# An antibody Fv against a YbaK domain protein

An arginine projects from a helix of the target, a bacterial YbaK/aminoacyl-tRNA synthetase-associated domain-containing protein, and meets both chains of an antibody Fv. Beside it lie a hydrophobic patch and a loop bearing lysine and histidine.

Target: MKTLVMETESKKPILVLMHGDCEVSTRQLARLMGVKHITPCEVEVAQKHTGYQVGGISPFGTRRQMPVYAESSLFQLSRIYINGGKRGFLVEIDPNNLREVLNVTEVEVALQASP

Starting Fv: VH: EVQLVESGGGLVQPGGSLRLSCAASGFTFKDKDMNWVRQAPGKGLEWVGEIPKPEDKITTHYAESVKGRFTISRDDSKNSLYLQMNSLKTEDTAVYYCAREEYHVKPPPGYTPGLDPWGQGTTVTVSS VL: DIVMTQTPLSLSVTPGQPASISCKSSQSLVDLKKRNLLNWVLQKPGQSPQRLIYEASNRDSGVPDRFSGSGSGTDFTLKISRVEAEDVGVYYCMQLFDLYTFGQGTKLEIK

This is the structural model for those sequences.
């Protein structure tokens, strides 16, 4: 699982939880959210919002509270690996713990990575 | 009043090129996404592409049927939208409309896109 | 791409009688705020298209109240309670969830 920091056209930050081997359909996510555009945050912006370095972003304990959107197919898995807050630091969790702790909004926005 | 006026249509041979223009008035053109939609003779509407306002720094989108052959551009200083059509095929024969993306804001605040208004259209005929 | 399917493709109606047009999408058009991202567009003979209904059920400005839209998710309906001569034209449903796609159109004629 990867944690992506994204923003709307009005620069409102969000977190997106996605399979490590998938991309996010930003177009569909924007429509689902009722906003015009969703784009990745620049590295410095992502680090300011989360308090983590890119490549080590945990969805837990972020500096700024942000809405959390999770790809619904993540919850079909019995366990997932998330970043614990430092590059290379992975922890195994039951994906249902994300629902209980982070108040996620489930979405279907996964795209298969191009070959 | 808001007006969109297309021009530049005409007769062209297959493999040829043509450039359409859309002159806009009555609104702040640089703040709006703009679209091209076409309608083949006796057929329904087909979206061609969308160019976002430059402030959003988002790439232009195209229908698969025209990708690689058509280029949408805009000149905000002239309130003008353009469609450059290259490698034209007979199936590109259509009336071409420009349309403004207009949205409604509802409580709670949100974005609801739509196309309004539409221009009068300009006719492109691709024939030997 | 989201496919939009309209039925019927042609409709012939006696003036004063009701008309109903169905539109089905290949996937849900509902956003997280429960809005249906579907519009209805009318193209009168010799004219350019014009927006009629937005968000499945809201009439655009100047649209008579004999027009009503309903439905949610993948199934949508446009109804005209009493068809008038000025209602002739081609009606398109249009999804706005992922770019834009149109149904095939429904041609409304007067008997």

Every structure and every verdict on binding here comes from computation, not measurement. Numbering runs sequentially along each chain rather than by an antibody scheme. Binder residues are marked VH or VL, and unmarked ones, such as that arginine, Arg31, are the target's. Each mutant is made from and compared with the template, the best design so far.

## The Lys36 loop and the adjoining helix

If arginine is put in place of VH Tyr111, the Fv is predicted to bind far worse. This CDR-H3 tyrosine rests against Val35 and Lys36 and shares a backbone hydrogen bond with Gly34. The mutant cannot be placed reliably, but exchanging an aromatic ring for a positive charge beside lysine is plausibly costly.

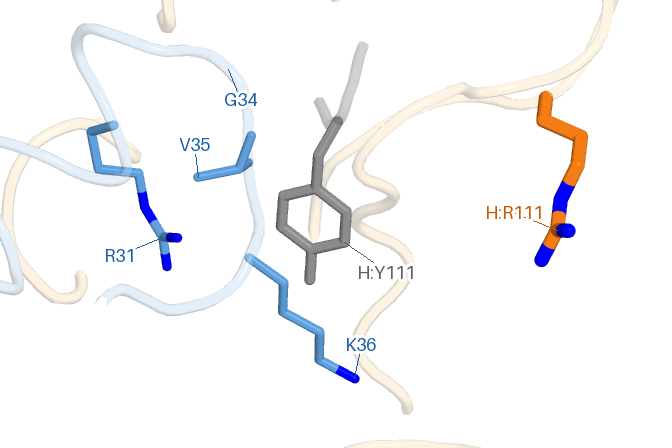
Arginine in place of VH Tyr111 is overlaid on the template's pose near Gly34, Val35 and Lys36, with the old side chain gray, the new orange and target residues blue. Only one of the repeated predictions is pictured each time, with dashes for its possible hydrogen bonds; the text follows the consensus of the predictions, so the two can differ.

Benchmarked against the template, the mutant with tyrosine in place of VL Asp31 and threonine in place of VL Leu96 ranks far lower for predicted binding. The aspartate lies against target Leu32, while the VL Leu96 backbone hydrogen-bonds to Arg31. No dependable complex emerges, and either mutation could be responsible.

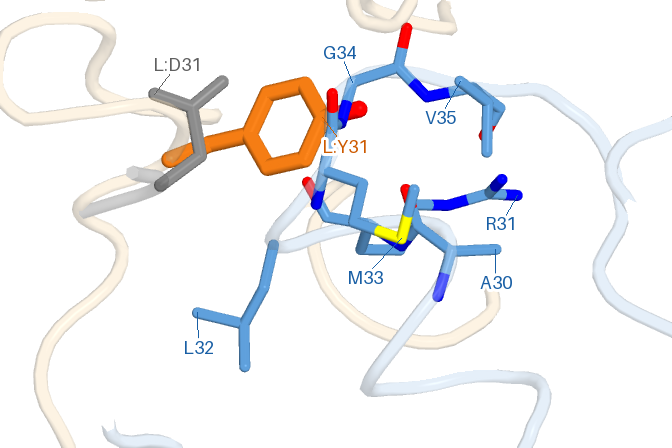
Tyrosine in place of VL Asp31 is overlaid on the template's pose near target Arg31, Leu32 and Met33.

With tryptophan in place of VH Asp33 and lysine in place of VL Leu37, the Fv is expected to grip far more loosely. The aspartate forms a salt bridge with Lys36, and the leucine leans on Arg31. The new geometry is uncertain, but removing an acid and adding a base both seem ill suited to this positive surface.

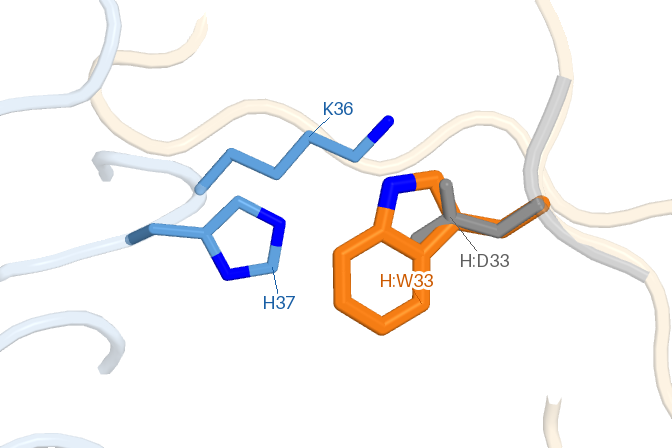
Tryptophan in place of VH Asp33 is overlaid on the template's pose beside Lys36 and His37.

Proline in place of VH Asp33, together with glycine in place of VL Leu32, makes for a far worse predicted binder. In the template, VL Leu32 nestles among target Leu32, Met33, Tyr69 and Thr105, and pairs its backbone with that of target Leu32. Glycine cannot fill this patch, nor can proline bridge to Lys36, though no trustworthy structure shows which matters more.

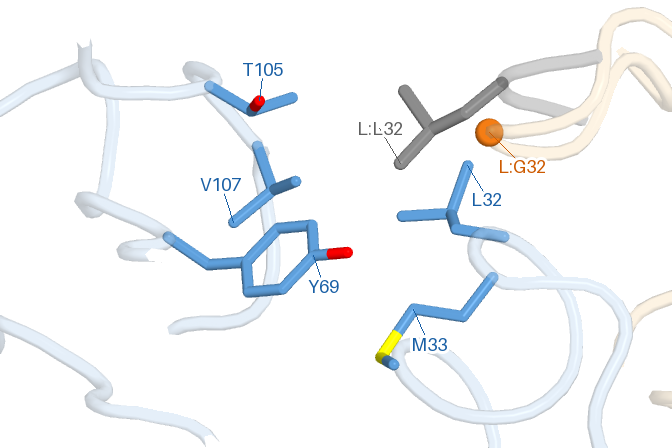
Glycine in place of VL Leu32 is overlaid on the template's pose near target Leu32, Met33, Tyr69 and Thr105.

## CDR-L3 along the helix

Swapping in histidine in place of VL Asp98 is predicted to leave a much weaker binder. The aspartate forms a salt bridge with Arg27 and touches Gln28. Histidine's contacts are unresolved, but a mostly neutral ring would presumably forfeit the charge pairing.

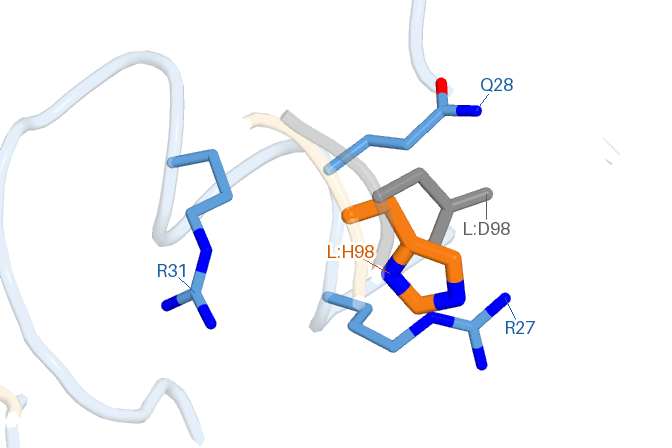
Histidine in place of VL Asp98 is overlaid on the template's pose near Arg27 and Gln28.

What tryptophan in place of VL Asp31 and valine in place of VL Asp98 produce is far weaker computed binding. The mutant finds no convincing position. Crowding at target Leu32, loss of the Arg27 salt bridge, or both may be the cause.

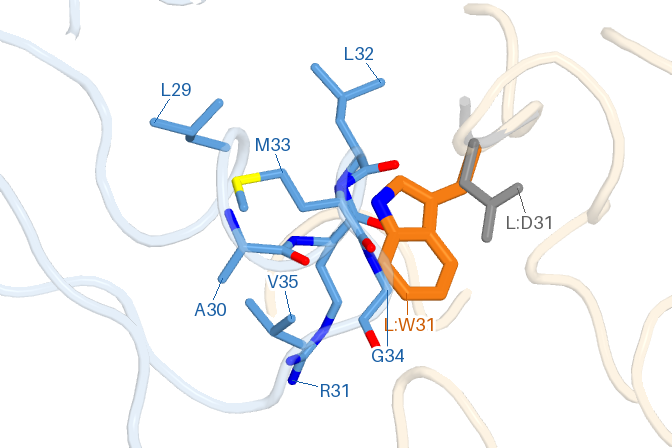
Tryptophan in place of VL Asp31 is overlaid on the template's pose near target Arg31, Leu32 and Met33.

If leucine is put in place of VL Phe97, the Fv is predicted to bind better. Phenylalanine touches Gln28 and target Leu32, whereas leucine keeps only the latter contact. Elsewhere, VL Tyr100 now lies against Arg31 and hydrogen-bonds to it, and VH Lys53 no longer sits near the like charge of Lys36. The smaller side chain may let the Fv settle differently. This mutant becomes the template.

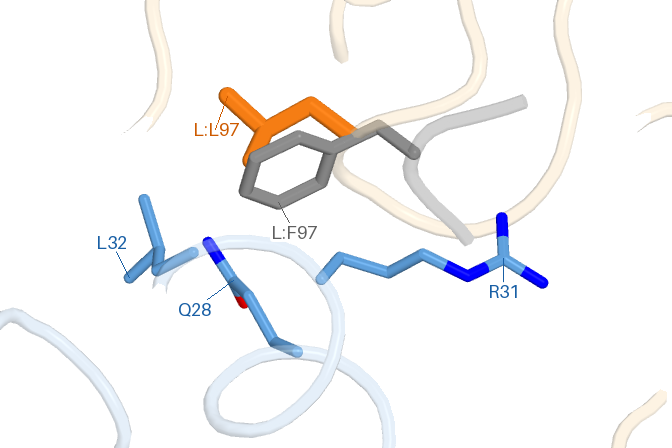
Leucine in place of VL Phe97 is shown with target Gln28, Arg31 and Leu32.

## CDR-H3 and the hydrophobic patch

Against the new template, tyrosine in place of VH Lys106 ranks far lower for predicted binding. The lysine has no lasting hold on the target and the mutant has no reliable placement, so contacts do not explain the result.

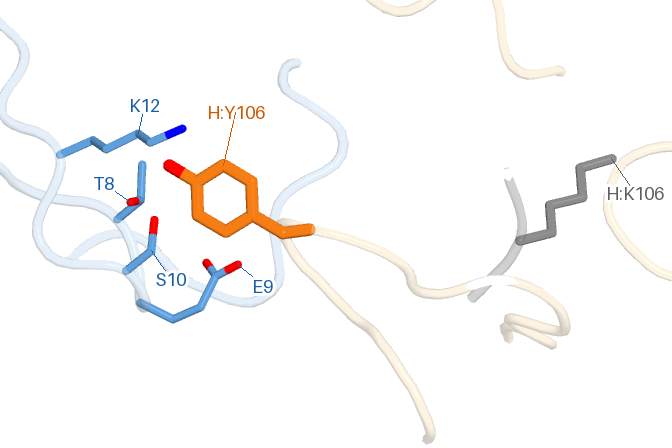
Tyrosine in place of VH Lys106 is overlaid on the template's pose near Thr8, Glu9, Ser10 and Lys12.

Once aspartate stands in place of VH Glu101 and glutamine in place of VH Tyr111, the modelled grip is looser. The glutamate forms a salt bridge with Arg31, which the shorter aspartate only grazes. Glutamine gives up the tyrosine's contacts with Val35 and Lys36. VH Pro113 also leaves Arg31, and VH Lys53 again approaches Lys36. Either mutation may contribute.

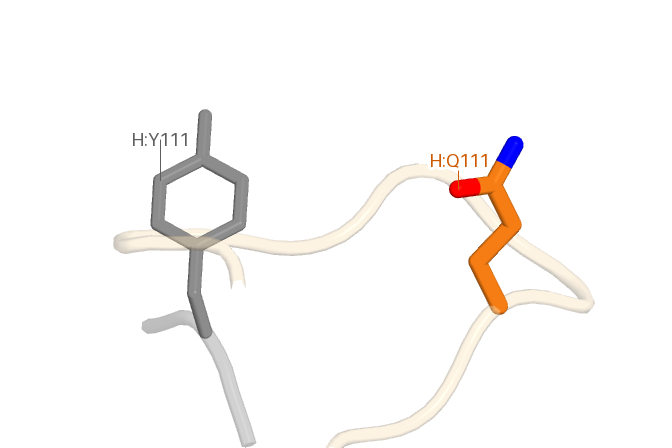
Glutamine in place of VH Tyr111 is shown with the template overlaid on the new pose and no target residue near enough to draw.

Glutamine in place of VH Tyr103 makes for an essentially unchanged binder in the prediction. The tyrosine rests on Lys36, while glutamine finds no steady partner, and VL Asp98 loses touch with Gln28. A regained salt bridge between VH Asp33 and Lys36 may compensate. The template is kept.

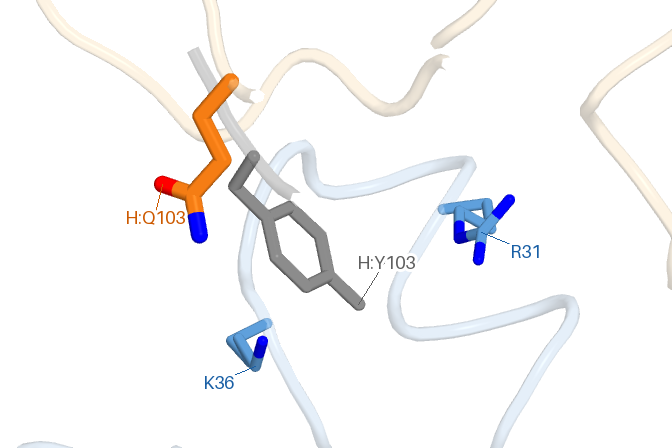
Glutamine in place of VH Tyr103 is shown with Arg31 and Lys36.

Swapping in glycine in place of VH Tyr111 and glutamine in place of VL Leu32 is expected to leave a far weaker binder. The complex is poorly defined. One mutation removes the ring from Val35 and Lys36 and the other offers an amide to the hydrophobic patch, so both could cost nonpolar contact.

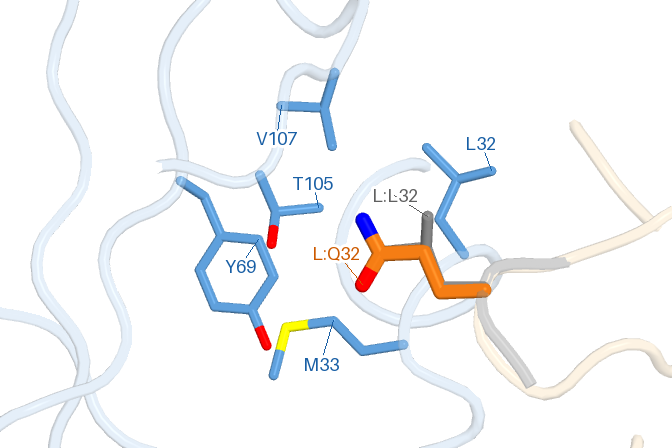
Glutamine in place of VL Leu32 is overlaid on the template's pose near target Leu32, Met33, Tyr69 and Thr105.

What threonine in place of VH Tyr111 produces is much weaker predicted binding. No credible arrangement emerges, but threonine is probably too short to cover Val35 and Lys36. Since arginine also fares badly here, the broad aromatic face seems to matter beyond any effect of charge.

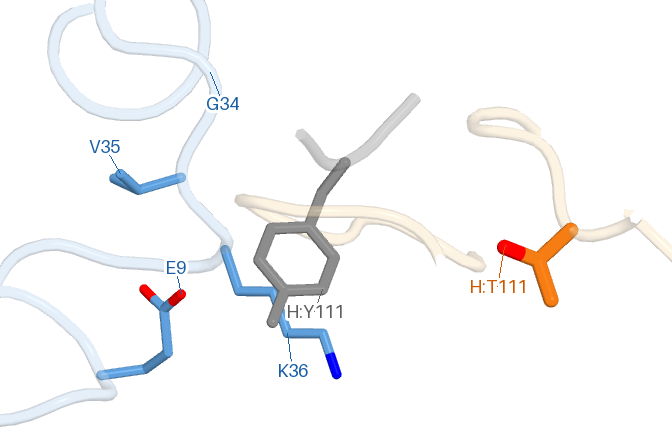
Threonine in place of VH Tyr111 is overlaid on the template's pose near Glu9, Gly34, Val35 and Lys36.

If asparagine is put in place of VL Leu32, the Fv is predicted to bind far worse. Its placement is uncertain. Asparagine could in principle keep the backbone hydrogen bond, which suggests that the loss lies in leucine's nonpolar fit against target Leu32, Met33, Tyr69 and Thr105.

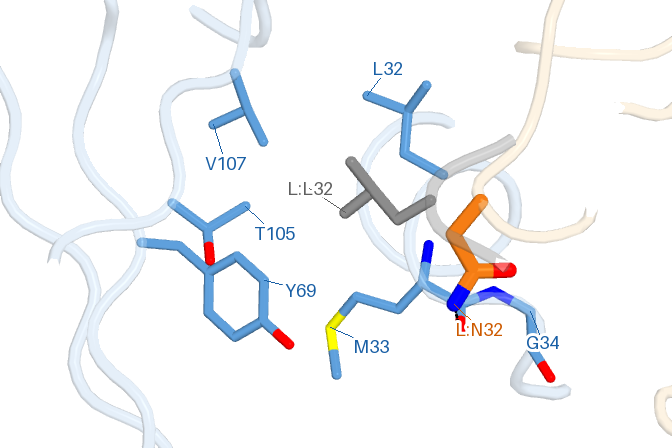
Asparagine in place of VL Leu32 is shown with target Leu32, Met33, Tyr69 and Thr105.

## From Arg31 to His37

Benchmarked against the template, asparagine in place of VL Asp31 ranks higher for predicted binding. It keeps the contact with target Leu32 and adds a hydrogen bond to the Arg31 backbone, although VL Tyr100 stops resting on Arg31. An amide can donate a hydrogen bond where a carboxylate cannot, which may explain the gain. The mutation joins the template.

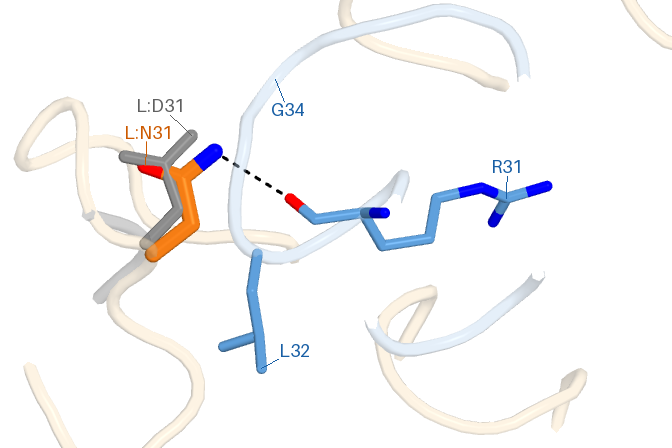
Asparagine in place of VL Asp31 is shown with target Arg31, Leu32 and Gly34.

Once tryptophan stands in place of VH Pro113, the Fv is expected to grip about as tightly as the template. Proline touches Arg31, and tryptophan also reaches Gly34 and Val35. Hydrogen bonds form from VH Tyr103 to Lys36 and from VH Tyr111 to Glu9, but VH Lys53 nears Lys36 again, perhaps offsetting them. The mutation is not kept.

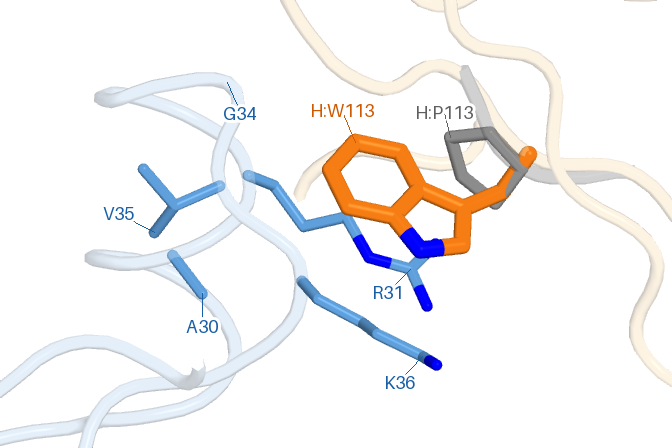
Tryptophan in place of VH Pro113 is shown with Arg31, Gly34 and Val35.

Threonine in place of VH Asp56, together with tyrosine in place of VH Lys106, makes for a better predicted binder. Threonine stays against His37 without the aspartate's hydrogen bond, and tyrosine brushes Gly34 where lysine had no steady contact. VH Glu50 gains a salt bridge with Arg31, while VL Asn31 loses its hydrogen bond to that residue's backbone. The same tyrosine fares far worse alone on an earlier template, so context appears to matter, and neither mutation can be credited separately. Both are kept.

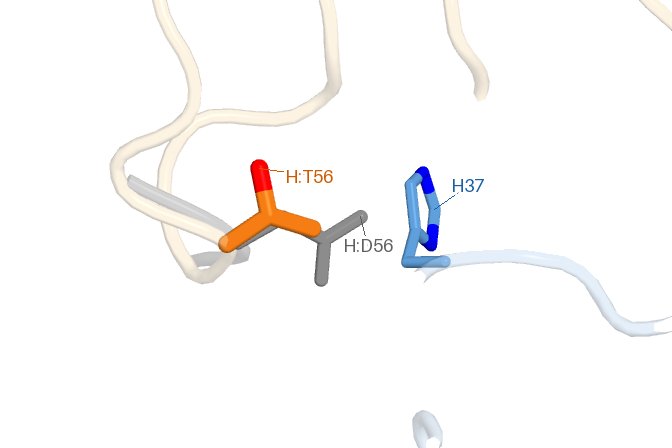
Threonine in place of VH Asp56 is shown with His37.

## The whole interface

The best design combines VL Leu97, VL Asn31, VH Thr56 and VH Tyr106. It ranks far above the start for predicted binding, with a confidently modelled interface.

Final Fv: VH: EVQLVESGGGLVQPGGSLRLSCAASGFTFKDKDMNWVRQAPGKGLEWVGEIPKPETKITTHYAESVKGRFTISRDDSKNSLYLQMNSLKTEDTAVYYCAREEYHVYPPPGYTPGLDPWGQGTTVTVSS VL: DIVMTQTPLSLSVTPGQPASISCKSSQSLVNLKKRNLLNWVLQKPGQSPQRLIYEASNRDSGVPDRFSGSGSGTDFTLKISRVEAEDVGVYYCMQLLDLYTFGQGTKLEIK

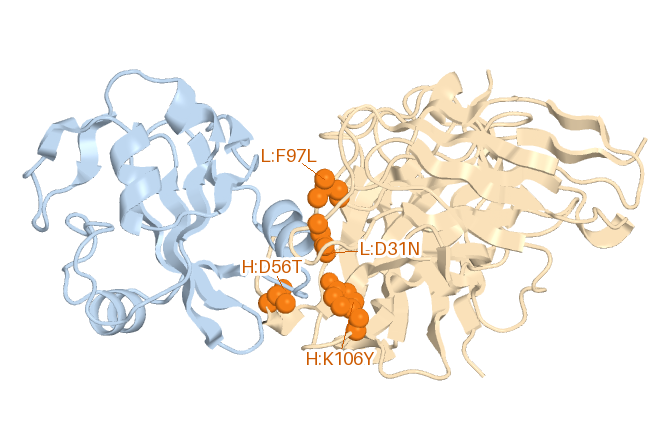
The final complex is shown with the target pale blue, the binder pale orange and the side chains that differ from the start as orange spheres.

The predictions favor a nonpolar leucine at VL 32 for the patch around Met33 and Tyr69, and an aromatic tyrosine at VH 111 against Lys36, each also held by a backbone hydrogen bond. Along the helix they prefer leucine to phenylalanine at VL 97 and a small neutral amide at VL 31.

They also favor acids facing the target's basic residues: VH Glu50 pairs with Arg27 and Arg31, and VH Glu101 with Arg31. Aspartate is worth keeping at VL 98, although the final model lacks its salt bridge. VH 103 and VH 113 each tolerate the one substitution tried. The changes to avoid are polar side chains in the hydrophobic patch, loss of the ring at VH 111 and, more tentatively, bulky rings at VL 31 or added positive charge near Arg31 and Lys36.